Student: The target is a three-helix bundle dimerization domain-containing protein from an unclassified Rhodococcus: MSPEEEQRQIKLVVDRLSLRYPEKTYAQVSDAVARAYGGFAGGRIRDFIPLLVERHADQELARAVVPVRP

The starting nanobody, numbered sequentially along its chain: QVQLVESGGGLVQAGGSLRLSCAASERTARFEVMGWFRQAPGKEREFVAAILISDGRTDYADSVKGRFTISRDNNKNTISLQMNSLKPEDTAVYYCAALDRIPYYSGRPGTVHWGQGTQVTVSS

Folding the sequences together gives this model.
Amino acid sequence: MSPEEEQRQIKLVVDRLSLRYPEKTYAQVSDAVARAYGGFAGGRIRDFIPLLVERHADQELARAVVPVRP
Amino acid sequence: QVQLVESGGGLVQAGGSLRLSCAASERTARFEVMGWFRQAPGKEREFVAAILISDGRTDYADSVKGRFTISRDNNKNTISLQMNSLKPEDTAVYYCAALDRIPYYSGRPGTVHWGQGTQVTVSS
């Protein structure tokens, strides 16, 4: 999988999770996905990464409380 | 030693169906994700489908979405790939792959295990 295709797949993860968590802002979902994605920087088979990222971000969002920003 | 053995390949006419199976020598719970890759003659190996072993969440290459279905049977230590509406372009050697389960916080990639492959040939 090319780096460009990997980024496209990660964007799709954000879109799917945004639909699953309508009470979360796009930024909250995007940040959770970015945190999960950073955990797989060393992975060798990149084709599994979007699925793994979605699971980890989903788990974080299911537990998270929306922070109040100043 | 983890061993993955594919079965169910063969020759089928376009529009037909095949079901591939991948049997693991150990319990599938040791793996985080399992999936299928394929390689056509003269082409690079490409991703087909994956399934998270613990919760059954799946992902598919765009070229097979709606036609292929990956499933798991943790009691039999297998995954399967149901391939419907087959096209000549689906002709390839299909490989099973499994990624070891490791703690997420480790930051290290898990070991990937590969099967030997099973040939699928779709005739016009």
């Amino acid at each position: 999988m090319s780096p460009e295709e990997e980024q496209r797949q990660i964007k799709l993860v954000v879109d799917r999770l945004s639909l699953r968590y309508p009470e979360k802002t796009y930024a909250q979902v995007s940040d959770a996905v970015a945190r999960a994605y950073g955990g797989f920087a060393g992975g060798r088979i990149r084709d599994f990464i979007p699925l793994l990222v979605e699971r980890h971000a989903d788990q974080e969002l299911a537990r998270a409380v929306v922070p109040v920003r100043p | 030693q983890v061993q993955l053995v594919e079965s169910g390949g063969g020759l089928v006419q376009a529009g037909g169906s095949l079901r591939l199976s991948c049997a693991a020598s150990e319990r599938t719970a040791r793996f985080e994700v399992m999936g299928w890759f394929r390689q056509a003659p003269g082409k690079e190996r490409e991703f087909v489908a994956a399934i998270l072993i613990s919760d059954g969440r799946t992902d598919y290459a765009d070229s097979v979405k709606g036609r292929f279905t990956i499933s798991r049977d943790n009691n039999k230590n297998t995954i399967s790939l149901q391939m419907n509406s087959l096209k000549p372009e689906d002709t390839a050697v299909y490989y099973c792959a499994a990624l070891d389960r490791i703690p997420y916080y480790s930051g290290r990639p898990g070991t990937v295990h590969w099967g030997q492959g099973t040939q699928v040939t779709v005739s016009s």

Tutor: All structures and binding effects here are computed predictions, not measurements.

Student: The first round is R57H+Y104I. In CDR2, Arg57 salt-bridges to target Asp58, touches Leu51 and sits near the like-charged Arg20. In CDR3, Tyr104 hydrogen-bonds to the backbone of target Arg35 and Ala36 and lies against Gly39, Phe40 and His56. Does the variant bind better or worse?

Tutor: Worse; predicted binding drops, so the starting sequence remains the working design. The variant has no reliable placement. Histidine is short and mostly neutral, and isoleucine lacks a ring and hydroxyl, so either could be responsible.

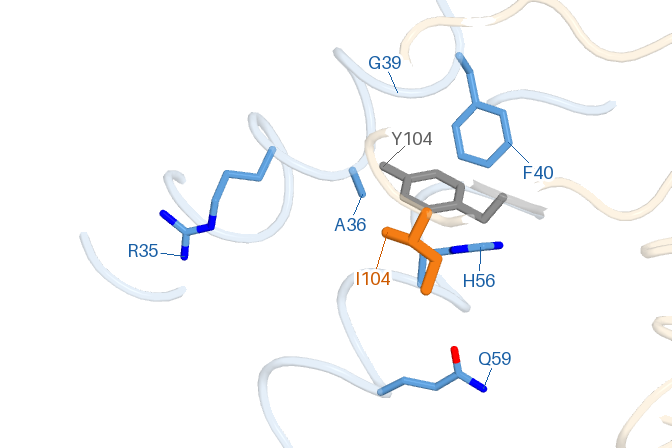
Y104I near target Arg35, Ala36, Gly39, Phe40 and His56, with the old side chain gray, the new one orange and target residues blue. Here and below, any dashes link polar atoms that lie close in one sampled model; the description keeps to bonds found in a majority of the models.

Student: How does S54E+P109I compare? Ser54 in CDR2 hydrogen-bonds to target Arg55, and Pro109 in CDR3 rests on target Gly42 and Gly43.

Tutor: It falls short in predicted affinity, and its position is uncertain. Glutamate might seem to suit an arginine, but removing proline may loosen CDR3. The effects can't be separated.

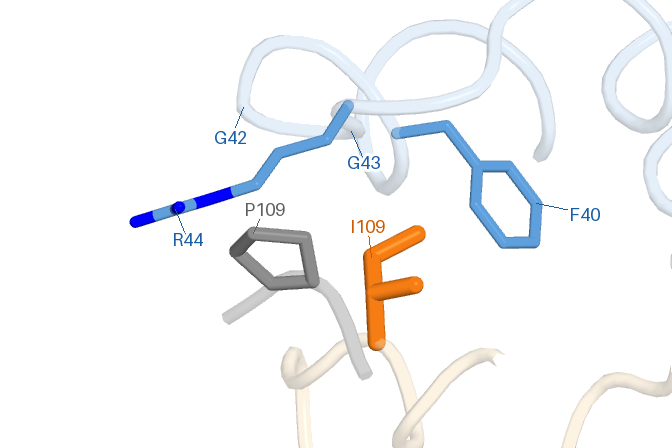
P109I beside target Phe40, Gly42, Gly43 and Arg44.

Student: V33M+D55Y+R57G: good idea or bad? Val33 in CDR1 touches target Phe48, Asp55 in CDR2 grazes target Arg55, and Arg57 pairs with target Asp58.

Tutor: Bad idea; predicted binding drops sharply, with no dependable model of the complex. Methionine might crowd Phe48, while the other edits remove charges that complement this face of the target.

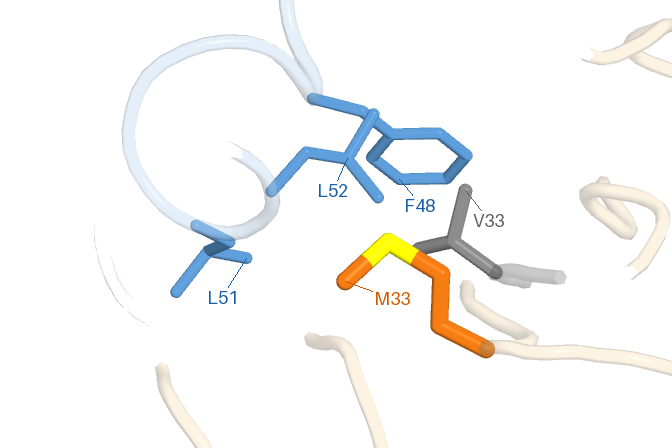
V33M by target Phe48, Leu51 and Leu52.

Student: R57V+T58L replaces that arginine and its neighbour Thr58, which only brushes target Leu51. Will it bind worse?

Tutor: Yes, far worse in the prediction, and no clear binding mode emerges. Valine cannot form a salt bridge with target Asp58, a plausible cost, though the leucine may contribute.

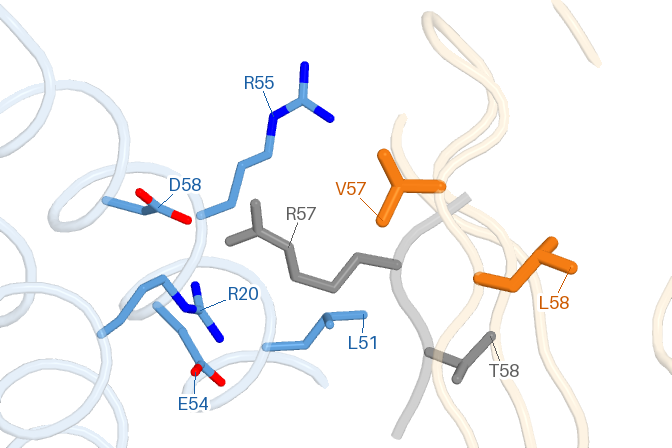
R57V+T58L facing target Arg20, Leu51, Glu54, Arg55 and Asp58.

Student: Is S54A+G107R worth ordering? Ser54 has its hydrogen bond to target Arg55, while Gly107 in CDR3 makes no lasting contact.

Tutor: Predicted binding is weaker, and the placement unresolved. Alanine gives up the hydroxyl, but replacing a flexible glycine with a bulky arginine could disturb the loop, so the alanine need not be at fault.

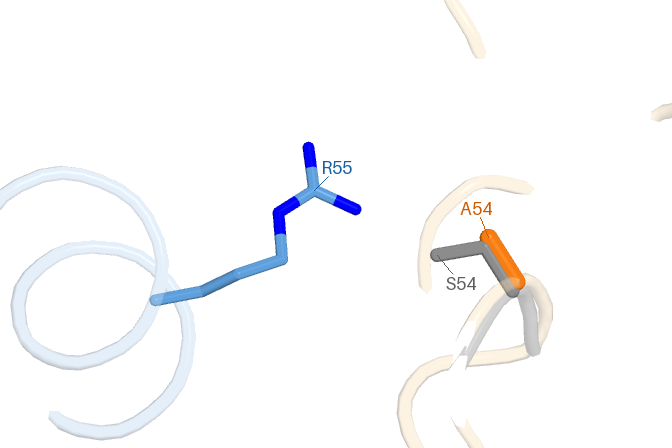
S54A next to target Arg55.

Student: How does A50G+R57I compare? Ala50 in CDR2 sits against target Phe48, and Arg57 spans target Leu51 and Asp58.

Tutor: It trails the working design in predicted affinity, without a trustworthy structure. Glycine removes the methyl group meeting Phe48, and isoleucine offers nothing to Asp58's charge. Both losses could matter.

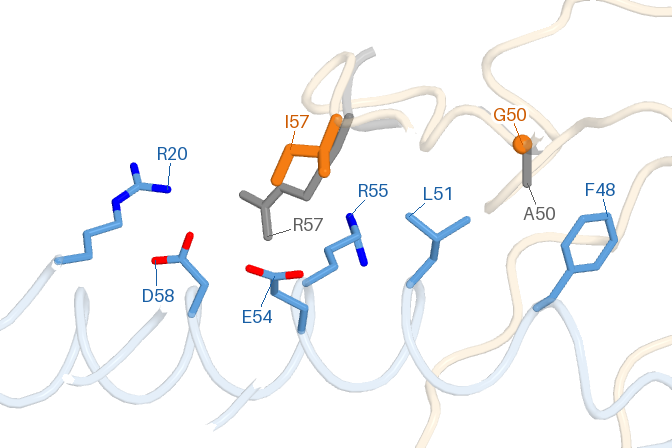
A50G+R57I with target Arg20, Phe48, Leu51, Glu54, Arg55 and Asp58.

Student: L99F+Y104F: good idea or bad? Leu99 in CDR3 contacts target Phe48, and Tyr104 lies against target Phe40 and His56, hydrogen-bonding to nearby backbone.

Tutor: Bad idea; computed affinity falls, and the binder's position is unclear. Phenylalanine at 104 keeps the ring but loses the hydroxyl, while a rigid ring at 99 may fit poorly beside Phe48.

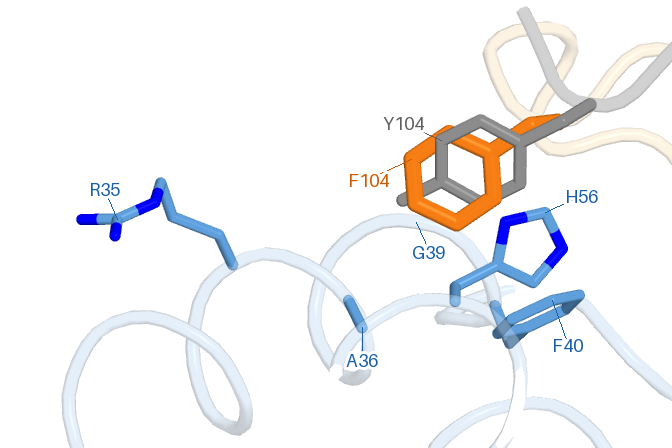
Y104F among target Arg35, Ala36, Gly39, Phe40 and His56.

Student: R57H+Y104F alters the residues facing target Asp58 and His56. Will it bind worse?

Tutor: Yes, much worse by prediction, again with no settled placement. Keeping a ring at 104 does not rescue R57H, which suggests that the arginine, the tyrosine's hydroxyl, or both are valuable.

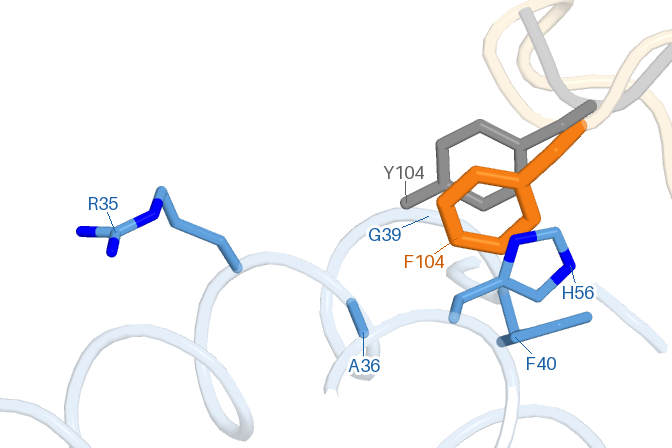
Y104F and the target's Arg35, Ala36, Gly39, Phe40 and His56.

Student: Should I order L52D+Y105K? Binder Leu52 in CDR2 lies against target Leu51 and Arg55, and Tyr105 in CDR3 has no consistent contact.

Tutor: Predicted binding improves, and this becomes the working design. Asp52 keeps both contacts and adds a salt bridge to Arg55, while Lys105 reaches target Gly39. Binder Ser54, Asp55 and Arg57 now nestle against Arg55, although Ser54 loses its hydrogen bond and binder Asp59 eases off Leu51. Pairing Arg55's charge is a likely benefit, but the lysine may share the credit.

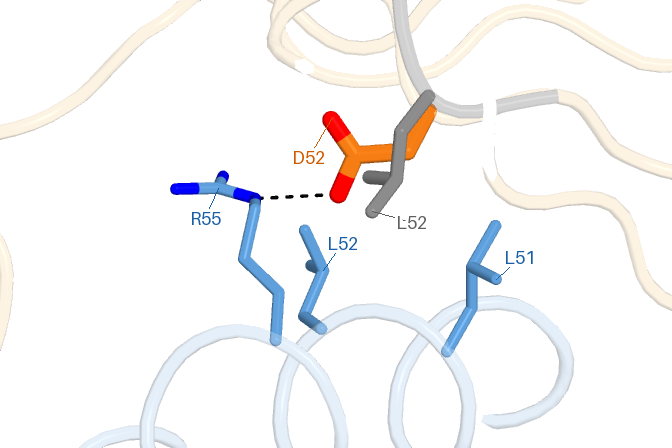
L52D beside target Leu51, Leu52 and Arg55.

Student: How does S54A+Y104I compare with that? Ser54 now leans on target Arg55, and Tyr104 on target Phe40 and His56.

Tutor: It falls far short in predicted affinity, and cannot be placed reliably. Branched isoleucine may be a poor substitute for a flat ring against those aromatic residues, though the alanine comes with it.

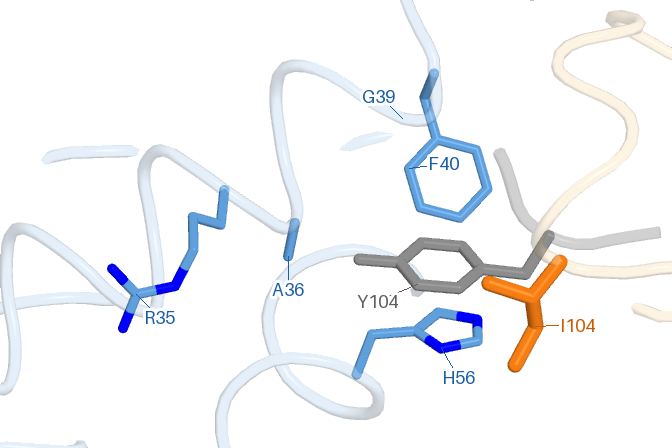
Y104I, laid onto the earlier design's pose, near target Arg35, Ala36, Gly39, Phe40 and His56.

Student: S54A+D59S+L99R: good idea or bad? Ser54 touches target Arg55, Asp59 in CDR2 skims target Leu51, and Leu99 meets target Phe48.

Tutor: Good idea; predicted affinity rises, and all three edits carry forward. Arg99 lies against target Phe48 and Leu52, Ser59 settles on Leu51, and binder Ala97 also meets Phe48. Ala54 loses steady contact. Binder Glu32 gives up its salt bridge to target Arg55, while binder Arg101 no longer sits near that like charge. Arginine's long chain may cover the hydrophobic patch better, but no edit is isolated. Alanine at 54 is evidently tolerable here.

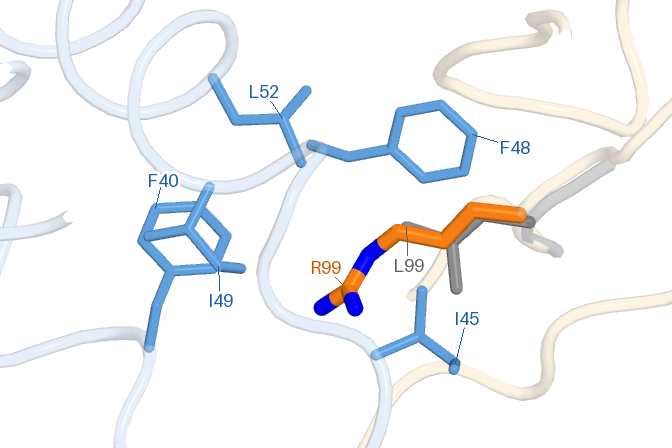
L99R among target Phe40, Ile45, Phe48, Ile49 and Leu52.

Student: Will D52Y+K105D bind worse? Asp52 touches target Leu51 and pairs with Arg55, while Lys105 rests on target Gly39.

Tutor: Yes, predicted binding is far weaker, with no credible placement. Tyrosine puts a large neutral ring where the salt bridge was, and aspartate shortens position 105 and reverses its charge. Either could undo the earlier gain.

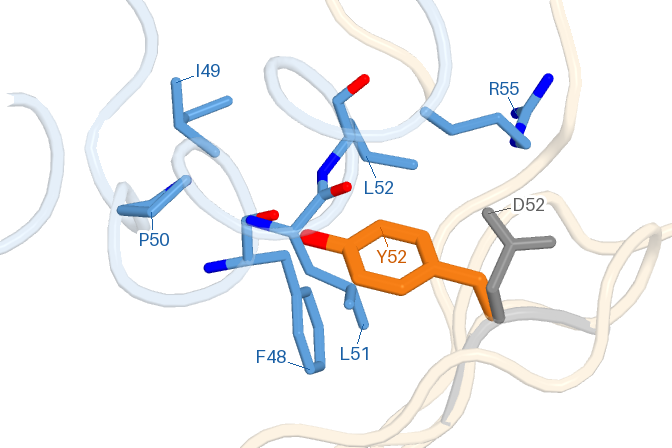
D52Y, overlaid on the earlier design's pose, near target Phe48, Leu51, Leu52 and Arg55.

Student: Is R57Y+K105L one to order? Arg57 now lies along target Leu51 and Glu54 and pairs with Asp58; Lys105 touches target Gly39.

Tutor: Predicted binding drops steeply, and the geometry is uncertain. Tyrosine has bulk but no positive charge for the acidic patch, and leucine lacks lysine's reach and polar tip.

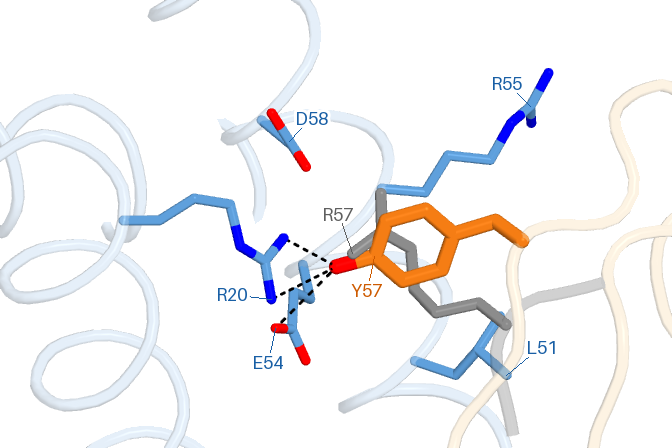
R57Y facing target Arg20, Leu51, Glu54, Arg55 and Asp58.

Student: How does I53V+A54I compare? Neither Ile53 nor Ala54 in CDR2 keeps a contact with the target.

Tutor: It outperforms the working design in predicted affinity and replaces it. Ile54 lies against target Arg55, while Val53 stays out of contact. Arginine's hydrocarbon stem offers a surface for a nonpolar side chain, which may explain the gain, although valine could help by shaping the loop.

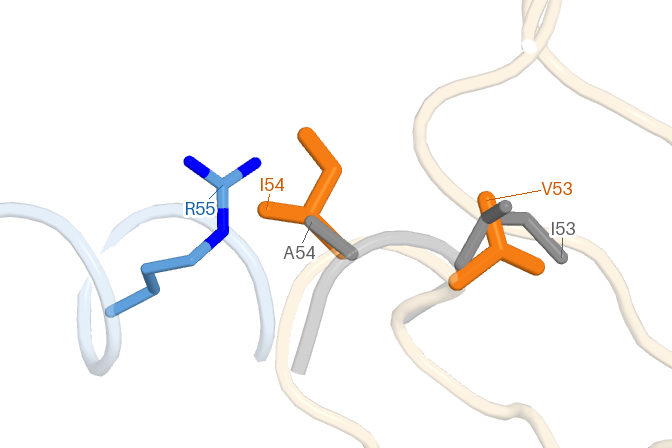
I53V+A54I beside target Arg55.

Student: D52E+R57Y: good idea or bad? Asp52 pairs with target Arg55, and Arg57 now salt-bridges to both target Glu54 and Asp58.

Tutor: Bad idea; predicted affinity falls a long way, and no convincing complex results. Glutamate keeps the charge at 52, though its length may not fit. Tyrosine forfeits both salt bridges at 57, the more obvious suspect.

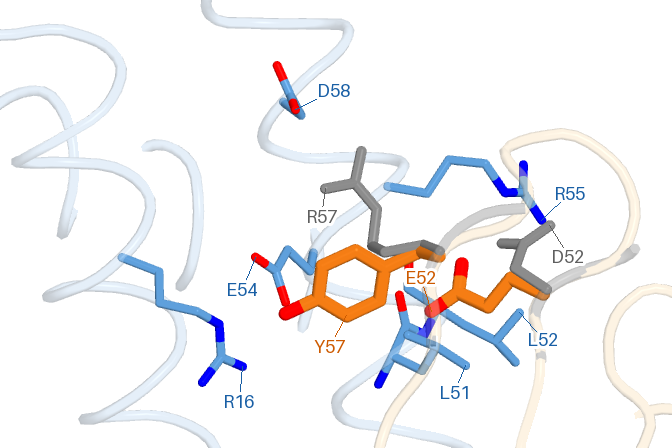
D52E+R57Y, superimposed on the earlier design's pose, with target Leu51, Glu54, Arg55 and Asp58.

Student: Will R57V+K105T bind worse? Arg57 holds those two target acids, and Lys105 now hydrogen-bonds to the backbone of target Arg35 besides touching Gly39.

Tutor: Yes, far worse as modelled, with the placement in doubt. Two long, positive side chains become short and neutral, probably too short to reach their former partners.

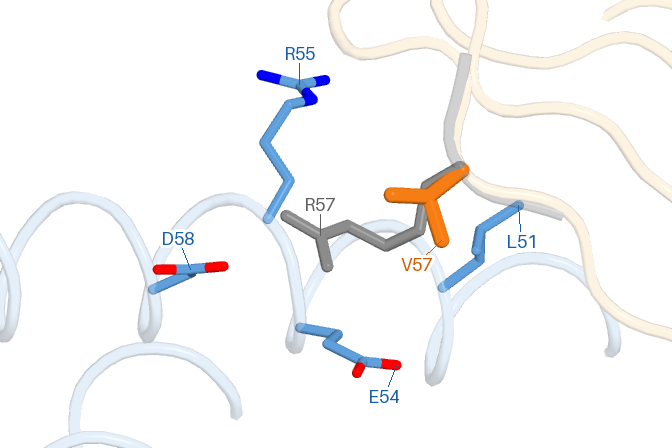
R57V, laid onto the earlier design's pose, opposite target Leu51, Glu54, Arg55 and Asp58.

Student: What about ordering I54T+D55S? Binder Ile54 and Asp55 both press against target Arg55.

Tutor: Predicted binding is much weaker, and the binder finds no clear position. Threonine offers less nonpolar surface, and serine removes a negative charge near the arginine. Since smaller residues served at 54 earlier, losing Asp55 may matter too.

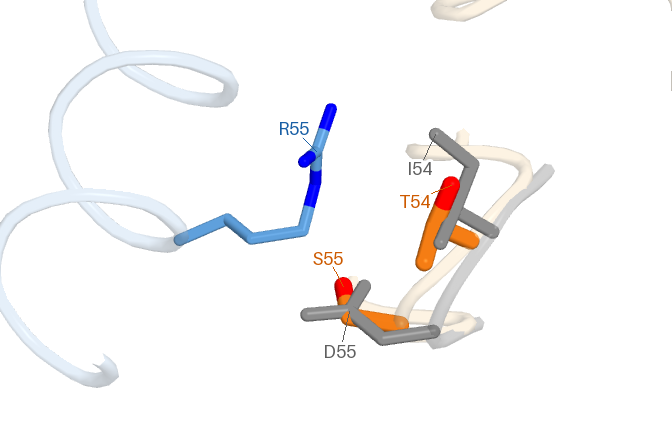
I54T+D55S, overlaid on the earlier design's pose, next to target Arg55.

Student: How does E32R+K105H compare? Glu32 in CDR1 touches target Leu52, and Lys105 reaches target Gly39 and the Arg35 backbone.

Tutor: It falls far below the working design in predicted affinity, and its structure is unreliable. Arginine at 32 could repel nearby target Arg55, and histidine may miss the backbone hydrogen bond.

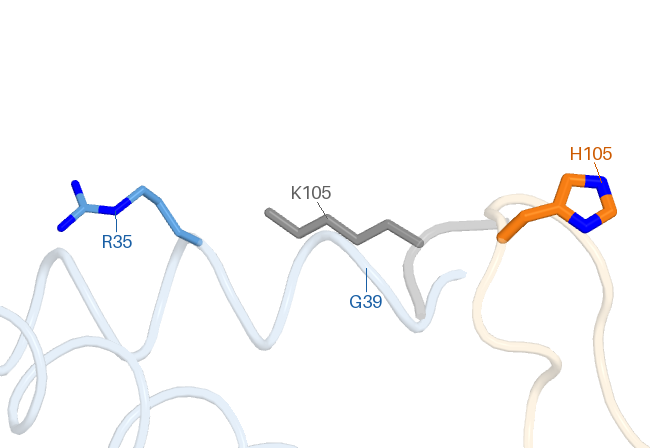
K105H, superimposed on the earlier design's pose, by target Arg35 and Gly39.

Student: D55E+Y104M: good idea or bad? Asp55 touches target Arg55, and Tyr104 lies against target Phe40 and His56.

Tutor: Bad idea; predicted binding drops. Glu55 still touches Arg55, and binder Glu32 regains its salt bridge there, but Met104 keeps only His56. Losing Phe40 is the likely cost, perhaps because a flexible chain cannot fill the ring's space.

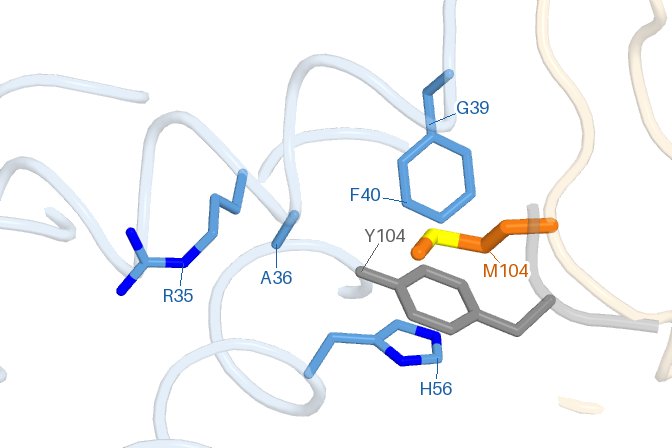
Y104M near target Arg35, Ala36, Gly39, Phe40 and His56.

Student: Which design comes out best overall?

Tutor: The one carrying L52D+I53V+S54I+D59S+L99R+Y105K. It is predicted to bind far better than the start, with a confidently modelled interface.

Its sequence is: QVQLVESGGGLVQAGGSLRLSCAASERTARFEVMGWFRQAPGKEREFVAAIDVIDGRTSYADSVKGRFTISRDNNKNTISLQMNSLKPEDTAVYYCAARDRIPYKSGRPGTVHWGQGTQVTVSS

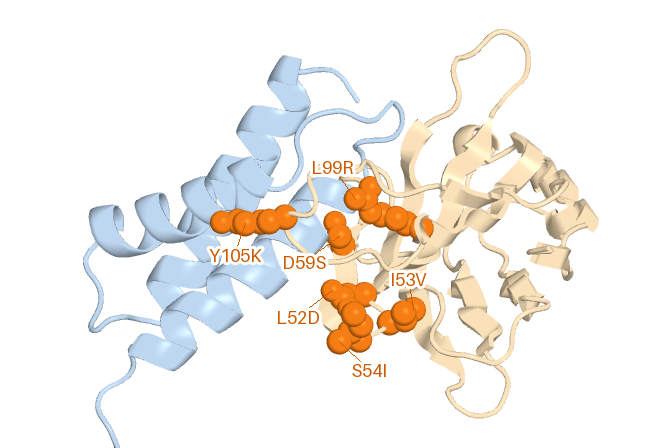
The whole final complex, target pale blue and binder pale orange, with side chains that differ from the start as orange spheres.

Student: What does this target want from a binder?

Tutor: The predictions favor hydrophobic cover with well-placed charges around it. Target Phe48 is enclosed by binder Val33, Phe37, Phe47, Ala50, Ala97 and the long chain of Arg99, while binder Val112 and Trp114 cover target Ile45.

Around target Arg55, they favor a short acid at binder position 52, a nonpolar isoleucine at 54 and an acid at 55. Binder Arg57 supplies reach and positive charge for target Glu54 and Asp58, and a small serine at 59 fits against target Leu51. In CDR3, they favor tyrosine at 104 against target Phe40 and His56, and lysine at 105 for the Arg35 backbone. Framework Asp62 adds a salt bridge to target Arg8.

They argue against replacing Arg57 or Tyr104, shortening Lys105, or removing acids near target Arg55. Every round changes several residues together, so these preferences are inferences, firmest at binder positions 57 and 104, where varied replacements all accompany weaker predicted binding.